# Minibinder design against an SH3b domain-containing protein

A loop proline stood out in this binding site, with side chains from both helices and a loop of the starting binder gathered around it. The target was an SH3b domain-containing protein from Sphingomonadaceae, and the binder was a 64-residue miniprotein. All structures and binding outcomes described here came from computation, not measurement.

Target sequence: MTRWAVLLLMLAAPAAAQEAEDVQYWASISSGEALMRTGPGKTYPATWKYQRRDLPVRITQRYDNWRKITDPDGETGWMAVALLSERRTGMIRGDEAVPLYVTPDFEAPIRYRAEPGVVGKLDECNGTFCLMVMDDSRDGWVSQDVLWGVDPGETFE

Starting binder: QDFLGSVLAEDGTFRPAIGANGIPLTAEQIKEQVASSDFDFSYDDDDTDEEVLEKWAEFLRRRQ

This is the structural model for those sequences.
Amino acid sequence: MTRWAVLLLMLAAPAAAQEAEDVQYWASISSGEALMRTGPGKTYPATWKYQRRDLPVRITQRYDNWRKITDPDGETGWMAVALLSERRTGMIRGDEAVPLYVTPDFEAPIRYRAEPGVVGKLDECNGTFCLMVMDDSRDGWVSQDVLWGVDPGETFE
Amino acid sequence: QDFLGSVLAEDGTFRPAIGANGIPLTAEQIKEQVASSDFDFSYDDDDTDEEVLEKWAEFLRRRQ
């Protein structure tokens, strides 16, 4: 009784089907100039140019060294991963300036205000407020409800 | 980068220094892409930058 176990060759299917993988995480643009393209490769036309380092973007797919991003205005496209960082930043949304508080409390003293479109580093989020850092000496706590760049109820330190 | 692309006004309000999160490509950048690629896109040699941009916008829209 002979059996060949063919070890079959698992021919791995040729990597043929390298398909985009669904993901969900926050990132930021790490370059002062970053092109967004219609697809995951330099052979796809660029449609848009970001000139704003640290802009928070949502990552929704990955393919090789490319990431599908969504920006604060809902624009979507592909960006090379070398132009992105997992550094957490947040952008003020809405129609009017919002308070940055001394402590994470709506009744705390206001230290600064920030207009829509202002970006800051998010050092910590407690589920209701994030600490937004503007430079080495200026920061304040802002409601998570007015930020692009953080999930509702998200916590981290 | 002092305030991550923002300025601090005297009244203690941070404001964005540049308004848009992204901008369209320039006509020169579009022409460079077209020269190095095989897109079904063309423009006239005497088109203004604005005319090139309008044609590019239509080209991208038709691919959507």

The proline was target P45. Elsewhere, the binder's second strand paired with the backbone of target R113 and E115, and a binder loop ran alongside target W48 to Q51. Each candidate was built from and compared with the template, the best design up to that point.

## 1. F3→N

Binder F3, in the N-terminal loop, rested against target M134, D135 and R138. With asparagine there, predicted binding was unchanged, and the template stayed. N3 made no lasting contact, while binder F59 settled against target P45. The aromatic ring seemed to contribute little.

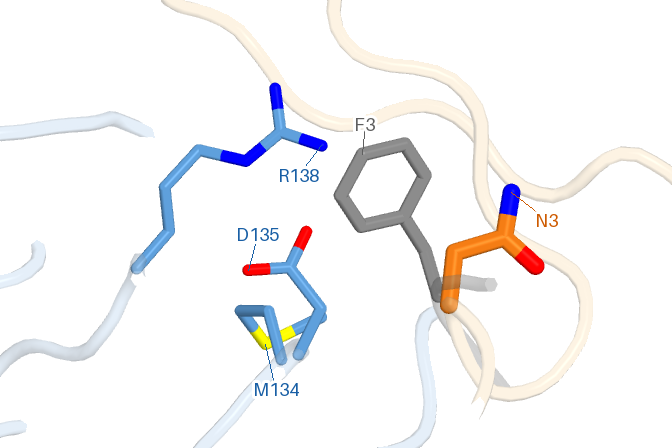
Binder F3→N beside target M134, D135 and R138, with the old side chain in gray, the new one in orange and target residues in blue. The close-ups each come from a single predicted structure, whose polar contacts are dashed; the description keeps to bonds found in a majority of the models.

## 2. F3→W/F39→V

This candidate enlarged the binder ring lying on target M134, D135 and R138, and shrank binder F39, a loop residue that touched target P45. The predicted effect was negative, so neither substitution was kept. The complex could not be modelled reliably, leaving it unclear whether added bulk, lost packing or both were responsible.

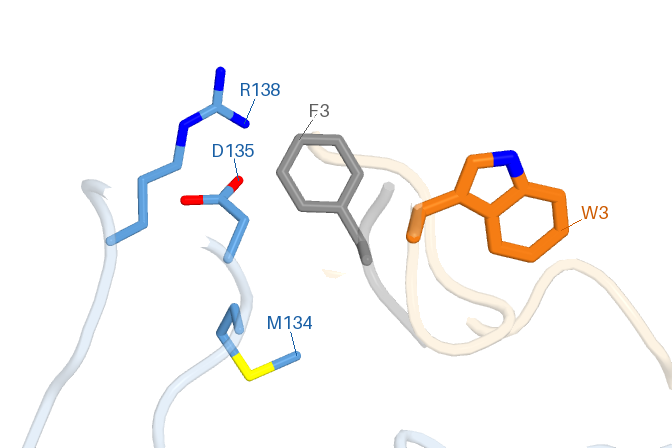
Binder F3→W near target M134, D135 and R138.

## 3. F3→D

An acidic side chain replaced the same phenylalanine beside target M134, D135 and R138. The substitution was predicted to be tolerated, without displacing the template. D3 formed no stable salt bridge with R138, or any other persistent contact, again suggesting a dispensable ring.

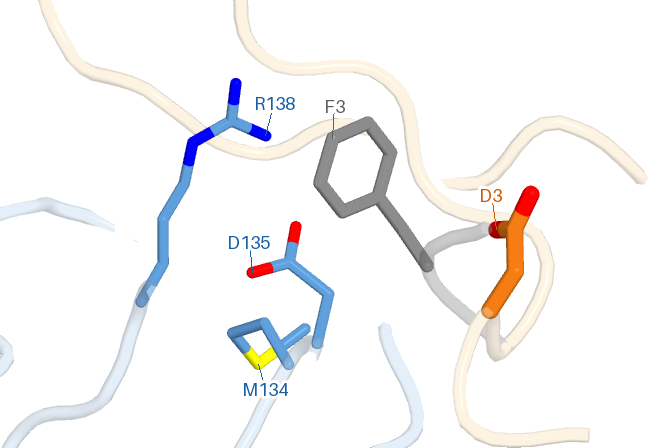
Binder F3→D with target M134, D135 and R138.

## 4. T13→A

Binder T13, in the second strand, lay against target R113 and E115. Alanine reduced predicted binding and was discarded. No trustworthy binding arrangement emerged, so contacts could not explain the result. Threonine suits β-strands better than alanine does, and may have helped hold this segment ready for pairing.

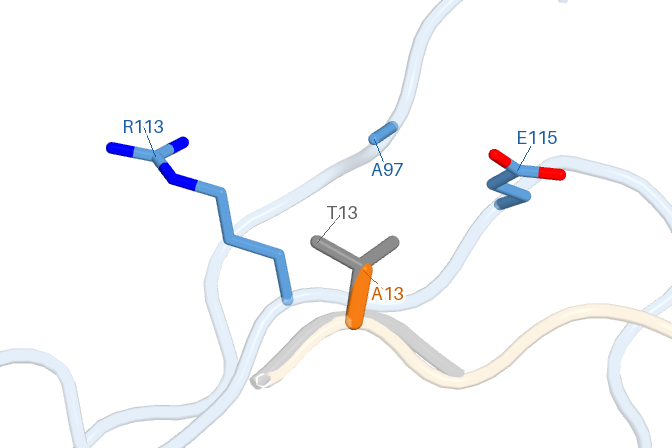
Binder T13→A with target A97, R113 and E115.

## 5. D2→Q

Binder D2, near the N-terminus, only grazed target M134 and D135. Swapping it for neutral glutamine had no clear predicted effect, and the template was retained. Q2 did not settle on the target, as might be expected at the fringe of an interface.

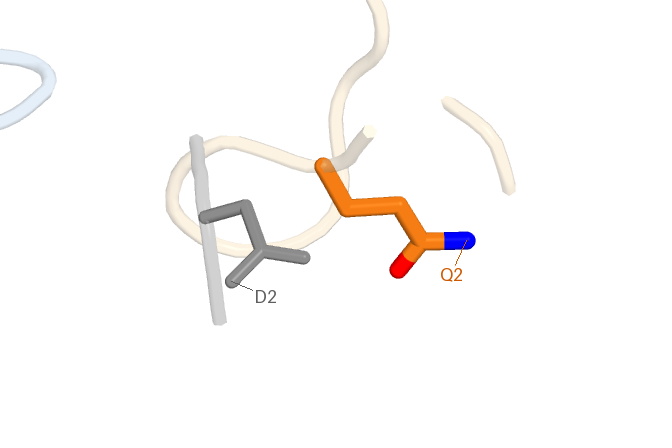
Binder D2→Q, with no target residue close enough to be drawn.

## 6. S6→Y

In the binder's first strand, S6 made faint contact with target R52, V118 and V119. Tyrosine left predicted binding about the same and was not adopted. Y6 lay on target M134 and hydrogen-bonded to its backbone and to D135. Binder P16 gained contact with target E115, but binder F3 lost M134, so gains and losses may have cancelled.

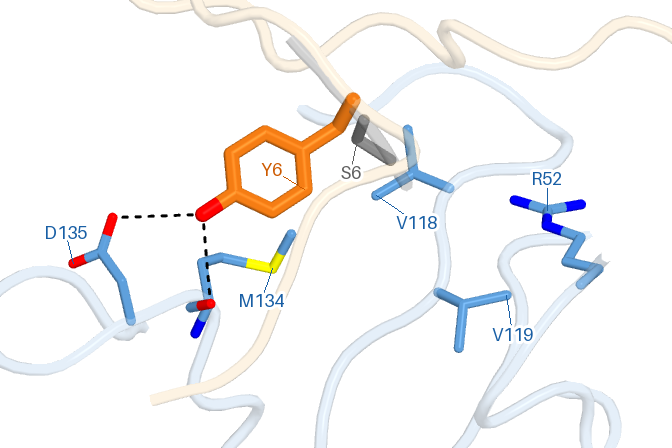
Binder S6→Y among target R52, V118, V119, M134 and D135.

## 7. G22→K

Binder G22, in the loop after the second strand, brushed target W48, K49 and Y50. With lysine, predicted binding was greatly improved, and this candidate became the template.

K22 packed against target W48, Y50 and E75 and formed salt bridges with D71 and D73. The site likely suited lysine because aromatic rings could cover its hydrocarbon stem while carboxylates met its charged tip. In addition, binder A20 gained a backbone hydrogen bond to target Q51, binder N21 reached target R52, and binder F59 met target P45.

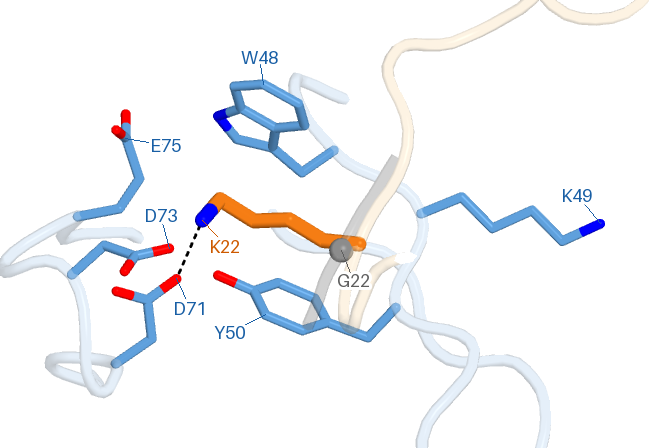
Binder G22→K with target W48, K49, Y50, D71, D73 and E75.

## 8. Q33→E

Binder Q33, in the first helix, touched target A46 and hydrogen-bonded to its backbone. Glutamate was predicted to be advantageous and joined K22 in the template. E33 made a salt bridge with target R37, while binder W56 gained a hydrogen bond to the A46 backbone. The binder thus appeared to add a charge pair while still satisfying A46.

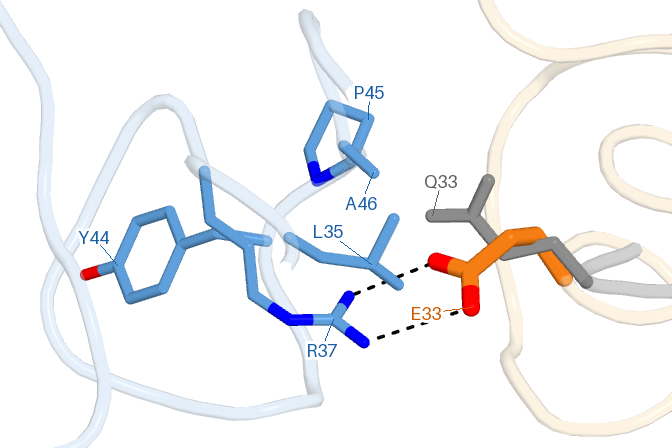
Binder Q33→E near target L35, R37, Y44, P45 and A46.

## 9. K22→G

This substitution removed the binder lysine that lay on target W48, Y50 and E75 and paired with D71 and D73. The predicted effect was strongly negative, and K22 stayed. Glycine only skimmed target W48 to Y50. Binder N21 regained a hydrogen bond to target D73, but backbone hydrogen bonds were lost from binder A20 and N21 to target Q51, and from binder L4 to target R52. The lysine probably anchored the surrounding loop as well as making its own contacts.

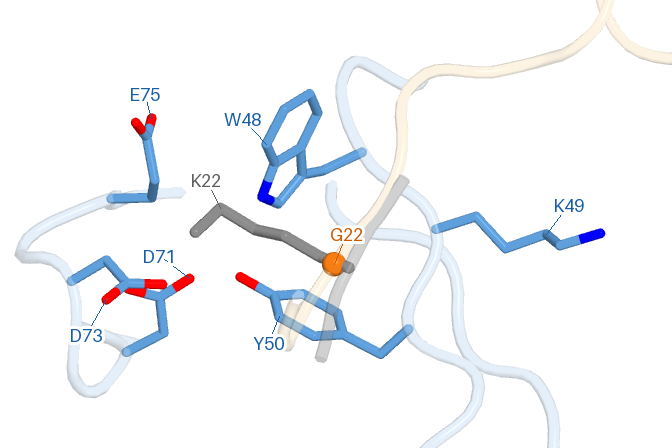
Binder K22→G with target W48, K49, Y50, D71, D73 and E75.

## 10. S37→A/R63→L

Binder S37, in a loop, hydrogen-bonded to the backbone of target K42, while binder R63, late in the second helix, scarcely reached target P45. The pair had a positive predicted effect, and both entered the template. A37 only lightly touched target K42 and T43, L63 packed against P45, and binder S6 lost contact with target V118. Leucine is a plausible partner for a nonpolar proline ring, but neither substitution was tested alone, so the credit could not be divided.

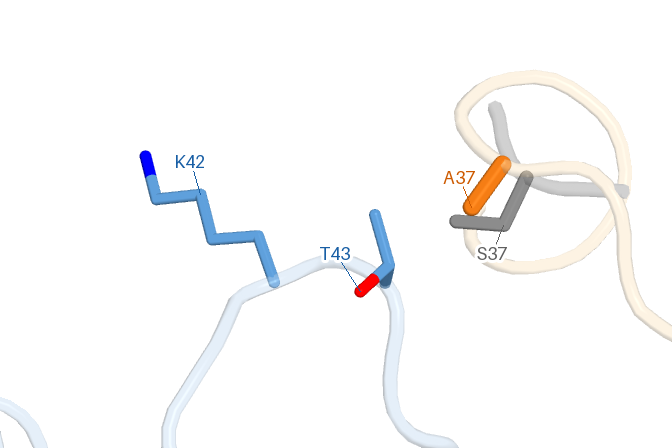
Binder S37→A beside target K42 and T43.

## 11. L4→F/E54→R

Binder L4, in the N-terminal loop, lay on target D54, V119 and G120 and made a backbone hydrogen bond to R52. Binder E54, in the second helix, had no regular target partner. Changing both was predicted to be tolerated, and the template stood. F4 kept the leucine's contacts and extended to target R87, K121 and M134, while binder R54 stayed clear of the target. The wider footprint brought no evident benefit in this pairing.

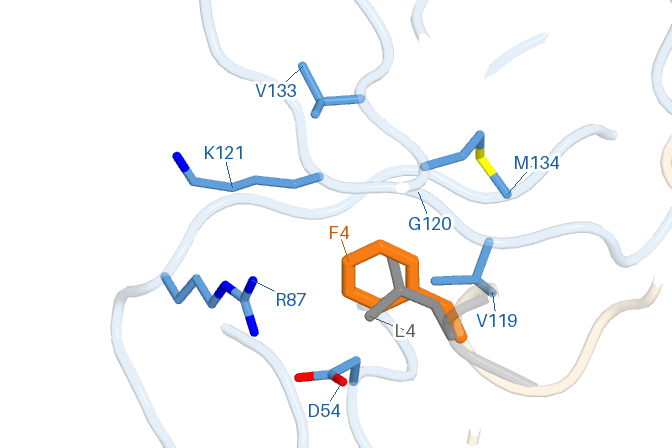
Binder L4→F with target D54, R87, V119, G120, K121, V133 and M134.

## 12. A20→H

Binder A20, a loop residue, made a backbone hydrogen bond to target Q51. Predicted binding was unchanged with histidine, which was not carried forward. H20 kept the bond, presumably because it did not depend on the side chain. New contacts from binder L4 to target K121 and binder L25 to target L35 made no apparent difference.

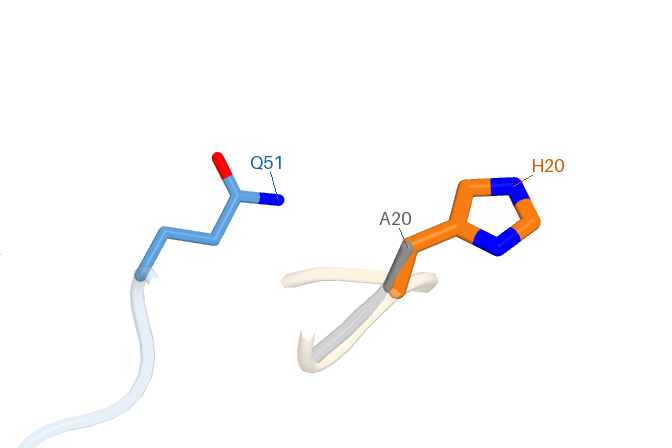
Binder A20→H next to target Q51.

## 13. F59→R

Binder F59, in the second helix, rested on target P45. Arginine was predicted to be highly damaging and was rejected. R59 hardly reached the proline, and a new contact between binder L4 and target K121 did not compensate. Aromatic faces pack well against proline, so a flexible, charged side chain probably disrupted the nonpolar cluster around it.

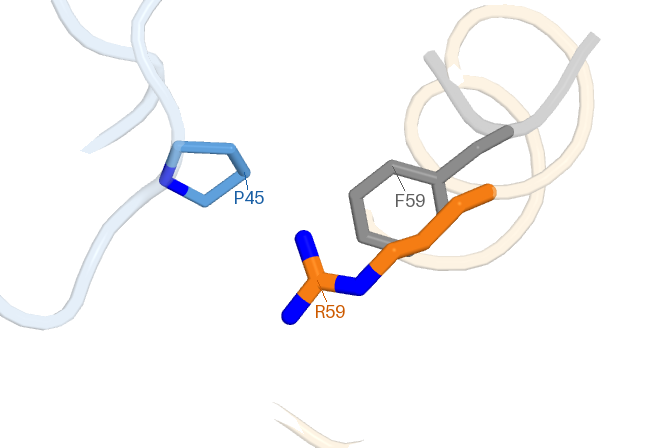
Binder F59→R beside target P45.

## 14. L4→F

Here phenylalanine alone replaced the binder leucine lying on target D54, V119 and G120. The predicted effect was neutral, and L4 remained in the template. F4 again preserved the existing contacts, including the backbone bond to target R52, and added R87, K121 and M134. This surface seemed to have room for a ring without rewarding it.

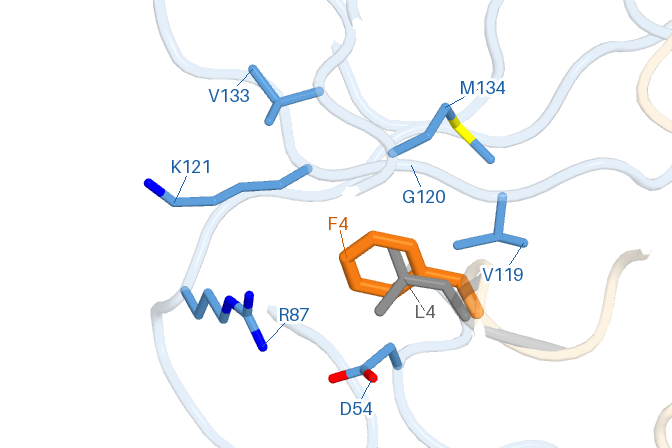
Binder L4→F among target D54, R87, V119, G120, K121, V133 and M134.

## 15. L4→F/L25→F

The same substitution beside target D54, V119 and G120 was combined with one at binder L25, a loop residue touching target A46 and W48. Predicted binding was sharply reduced, and the candidate was dropped.

F4 behaved as before, while F25 kept A46 but traded W48 for target L35. Binder W56 lost its hydrogen bond to A46, although binder P16 gained contact with target E115. Since L4→F alone had been neutral, L25→F was the likely cause, perhaps because its ring crowded the packing near A46.

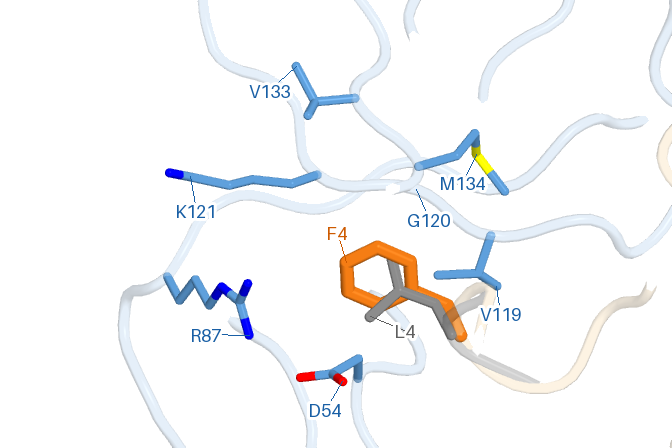
Binder L4→F, from the double substitution, with target D54, R87, V119, G120, K121, V133 and M134.

## 16. T13→V/F39→A

In the template, binder T13 touched target R113, and binder F39 covered target T43, Y44 and P45. Together, valine and alanine had a strongly negative predicted effect and were not retained. V13 still met R113, but A39 lost hold of the target. Binder W56 also lost its bond to target A46, while binder L25 gained target T47. The contacts pointed toward the missing ring, though a cost from valine could not be excluded.

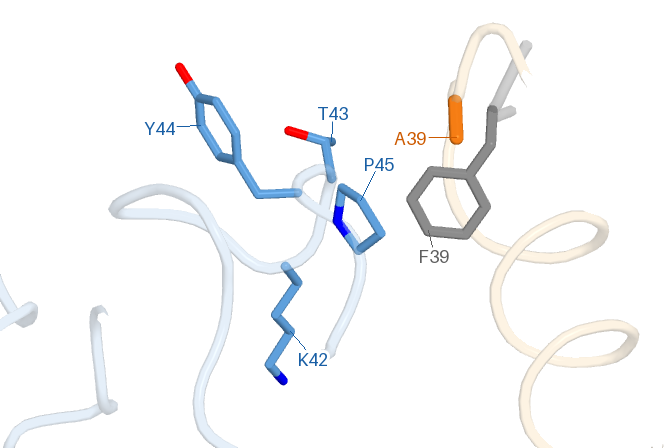
Binder F39→A near target K42, T43, Y44 and P45.

## 17. F14→Y/E33→V

Binder F14 sat among target L100, Y112, A114, V118, M134 and R138, its backbone paired with R113 and E115. Binder E33 held the salt bridge to target R37. Replacing both was predicted to be very damaging, so the template was kept.

Y14 preserved the strand pairing but lost L100 and R138. V33 merely grazed target L35 and R37, and binder S6 regained target V118. A hydroxyl in a largely nonpolar pocket and the loss of a charge pair were both plausible costs, and this candidate could not separate them.

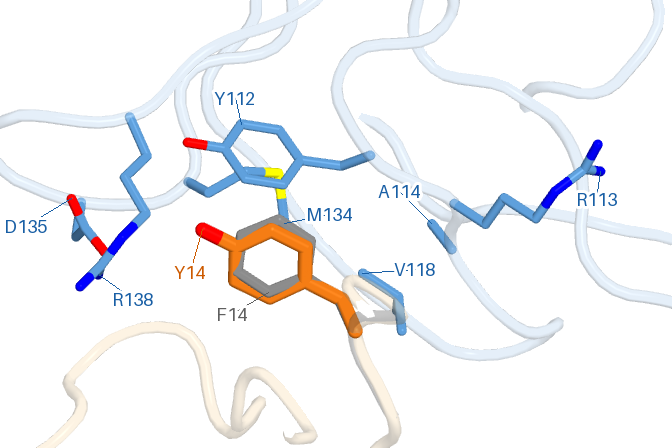
Binder F14→Y with target Y112, R113, A114, V118, M134, D135 and R138.

## 18. I23→V

Binder I23, in the loop beside K22, made a backbone hydrogen bond with the backbone of target K49. The smaller valine was predicted to be tolerated but was not taken up. V23 maintained the bond, although binder F39 lost contact with target T43. The main chain seemed to matter more here than the missing carbon.

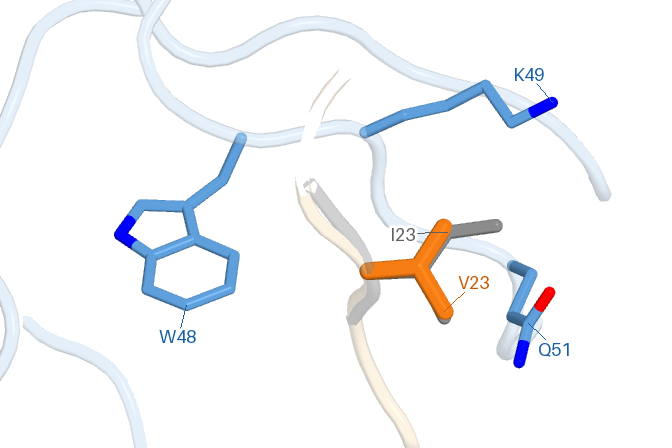
Binder I23→V alongside target W48, K49 and Q51.

## 19. F3→T/I23→E

Polar residues replaced binder F3, which lay on target M134, D135 and R138, and binder I23, whose backbone paired with target K49. Predicted binding was essentially unchanged, as was the template. T3 made only glancing contact with target R53 and D54. E23 kept the backbone bond and both touched and hydrogen-bonded to target Q51. The result suggested that neither position needed a hydrophobic side chain.

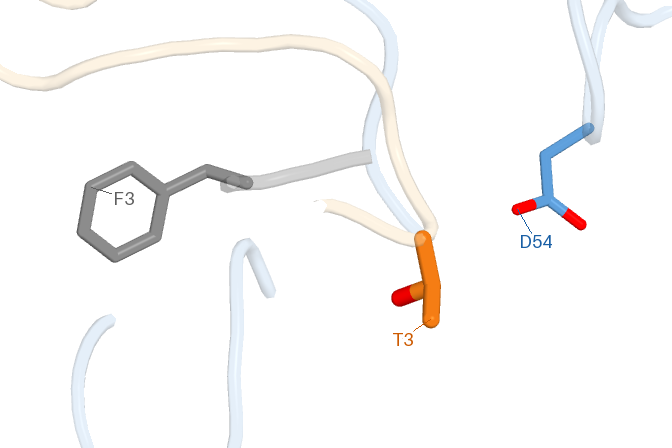
Binder F3→T near target D54, with the old binder overlaid on the new pose.

## The resulting design

The best design carried G22→K/Q33→E/S37→A/R63→L. Its predicted binding was greatly improved over the start, and its interface was modelled with confidence.

Final binder: QDFLGSVLAEDGTFRPAIGANKIPLTAEQIKEEVASADFDFSYDDDDTDEEVLEKWAEFLRRLQ

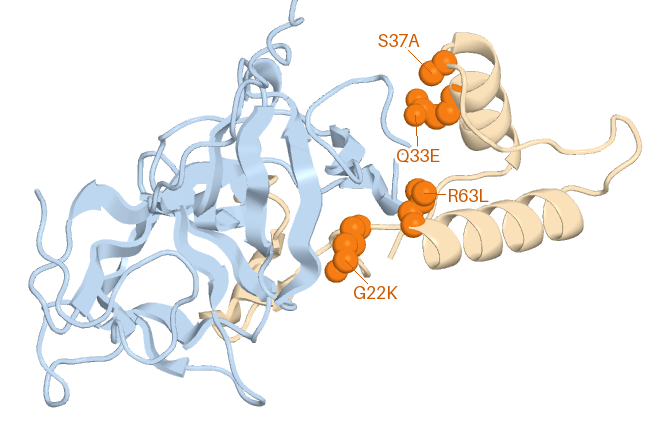
The whole final complex, with the target in pale blue, the binder in pale orange and side chains that differ from the start as orange spheres.

## What the predictions favor for this target

The predictions most clearly favored lysine at binder position 22, with its stem against target W48 and Y50 and its charge between D71 and D73. They also favored glutamate at binder position 33, opposite target R37.

Around target P45, the preferred design had an aromatic and aliphatic cluster of binder F39, W56, F59, L60 and L63. The evidence was direct for F59, whereas F39 and L63 were only tested in pairs, the latter with A37. The best design also kept binder T13 in the paired strand, F14 in the pocket by target L100 and V118, and L25 against target A46 and W48.

The predictions argued against glycine at binder position 22, alanine at 13, arginine at 59 and probably phenylalanine at 25. Shrinking binder F39 and the pair F14→Y/E33→V also looked risky, though individual effects were unresolved. Binder positions 2, 4, 6, 20 and 23 accepted the alternatives tried, as did position 3 for small polar residues, but extra contacts at these positions did not improve predicted binding.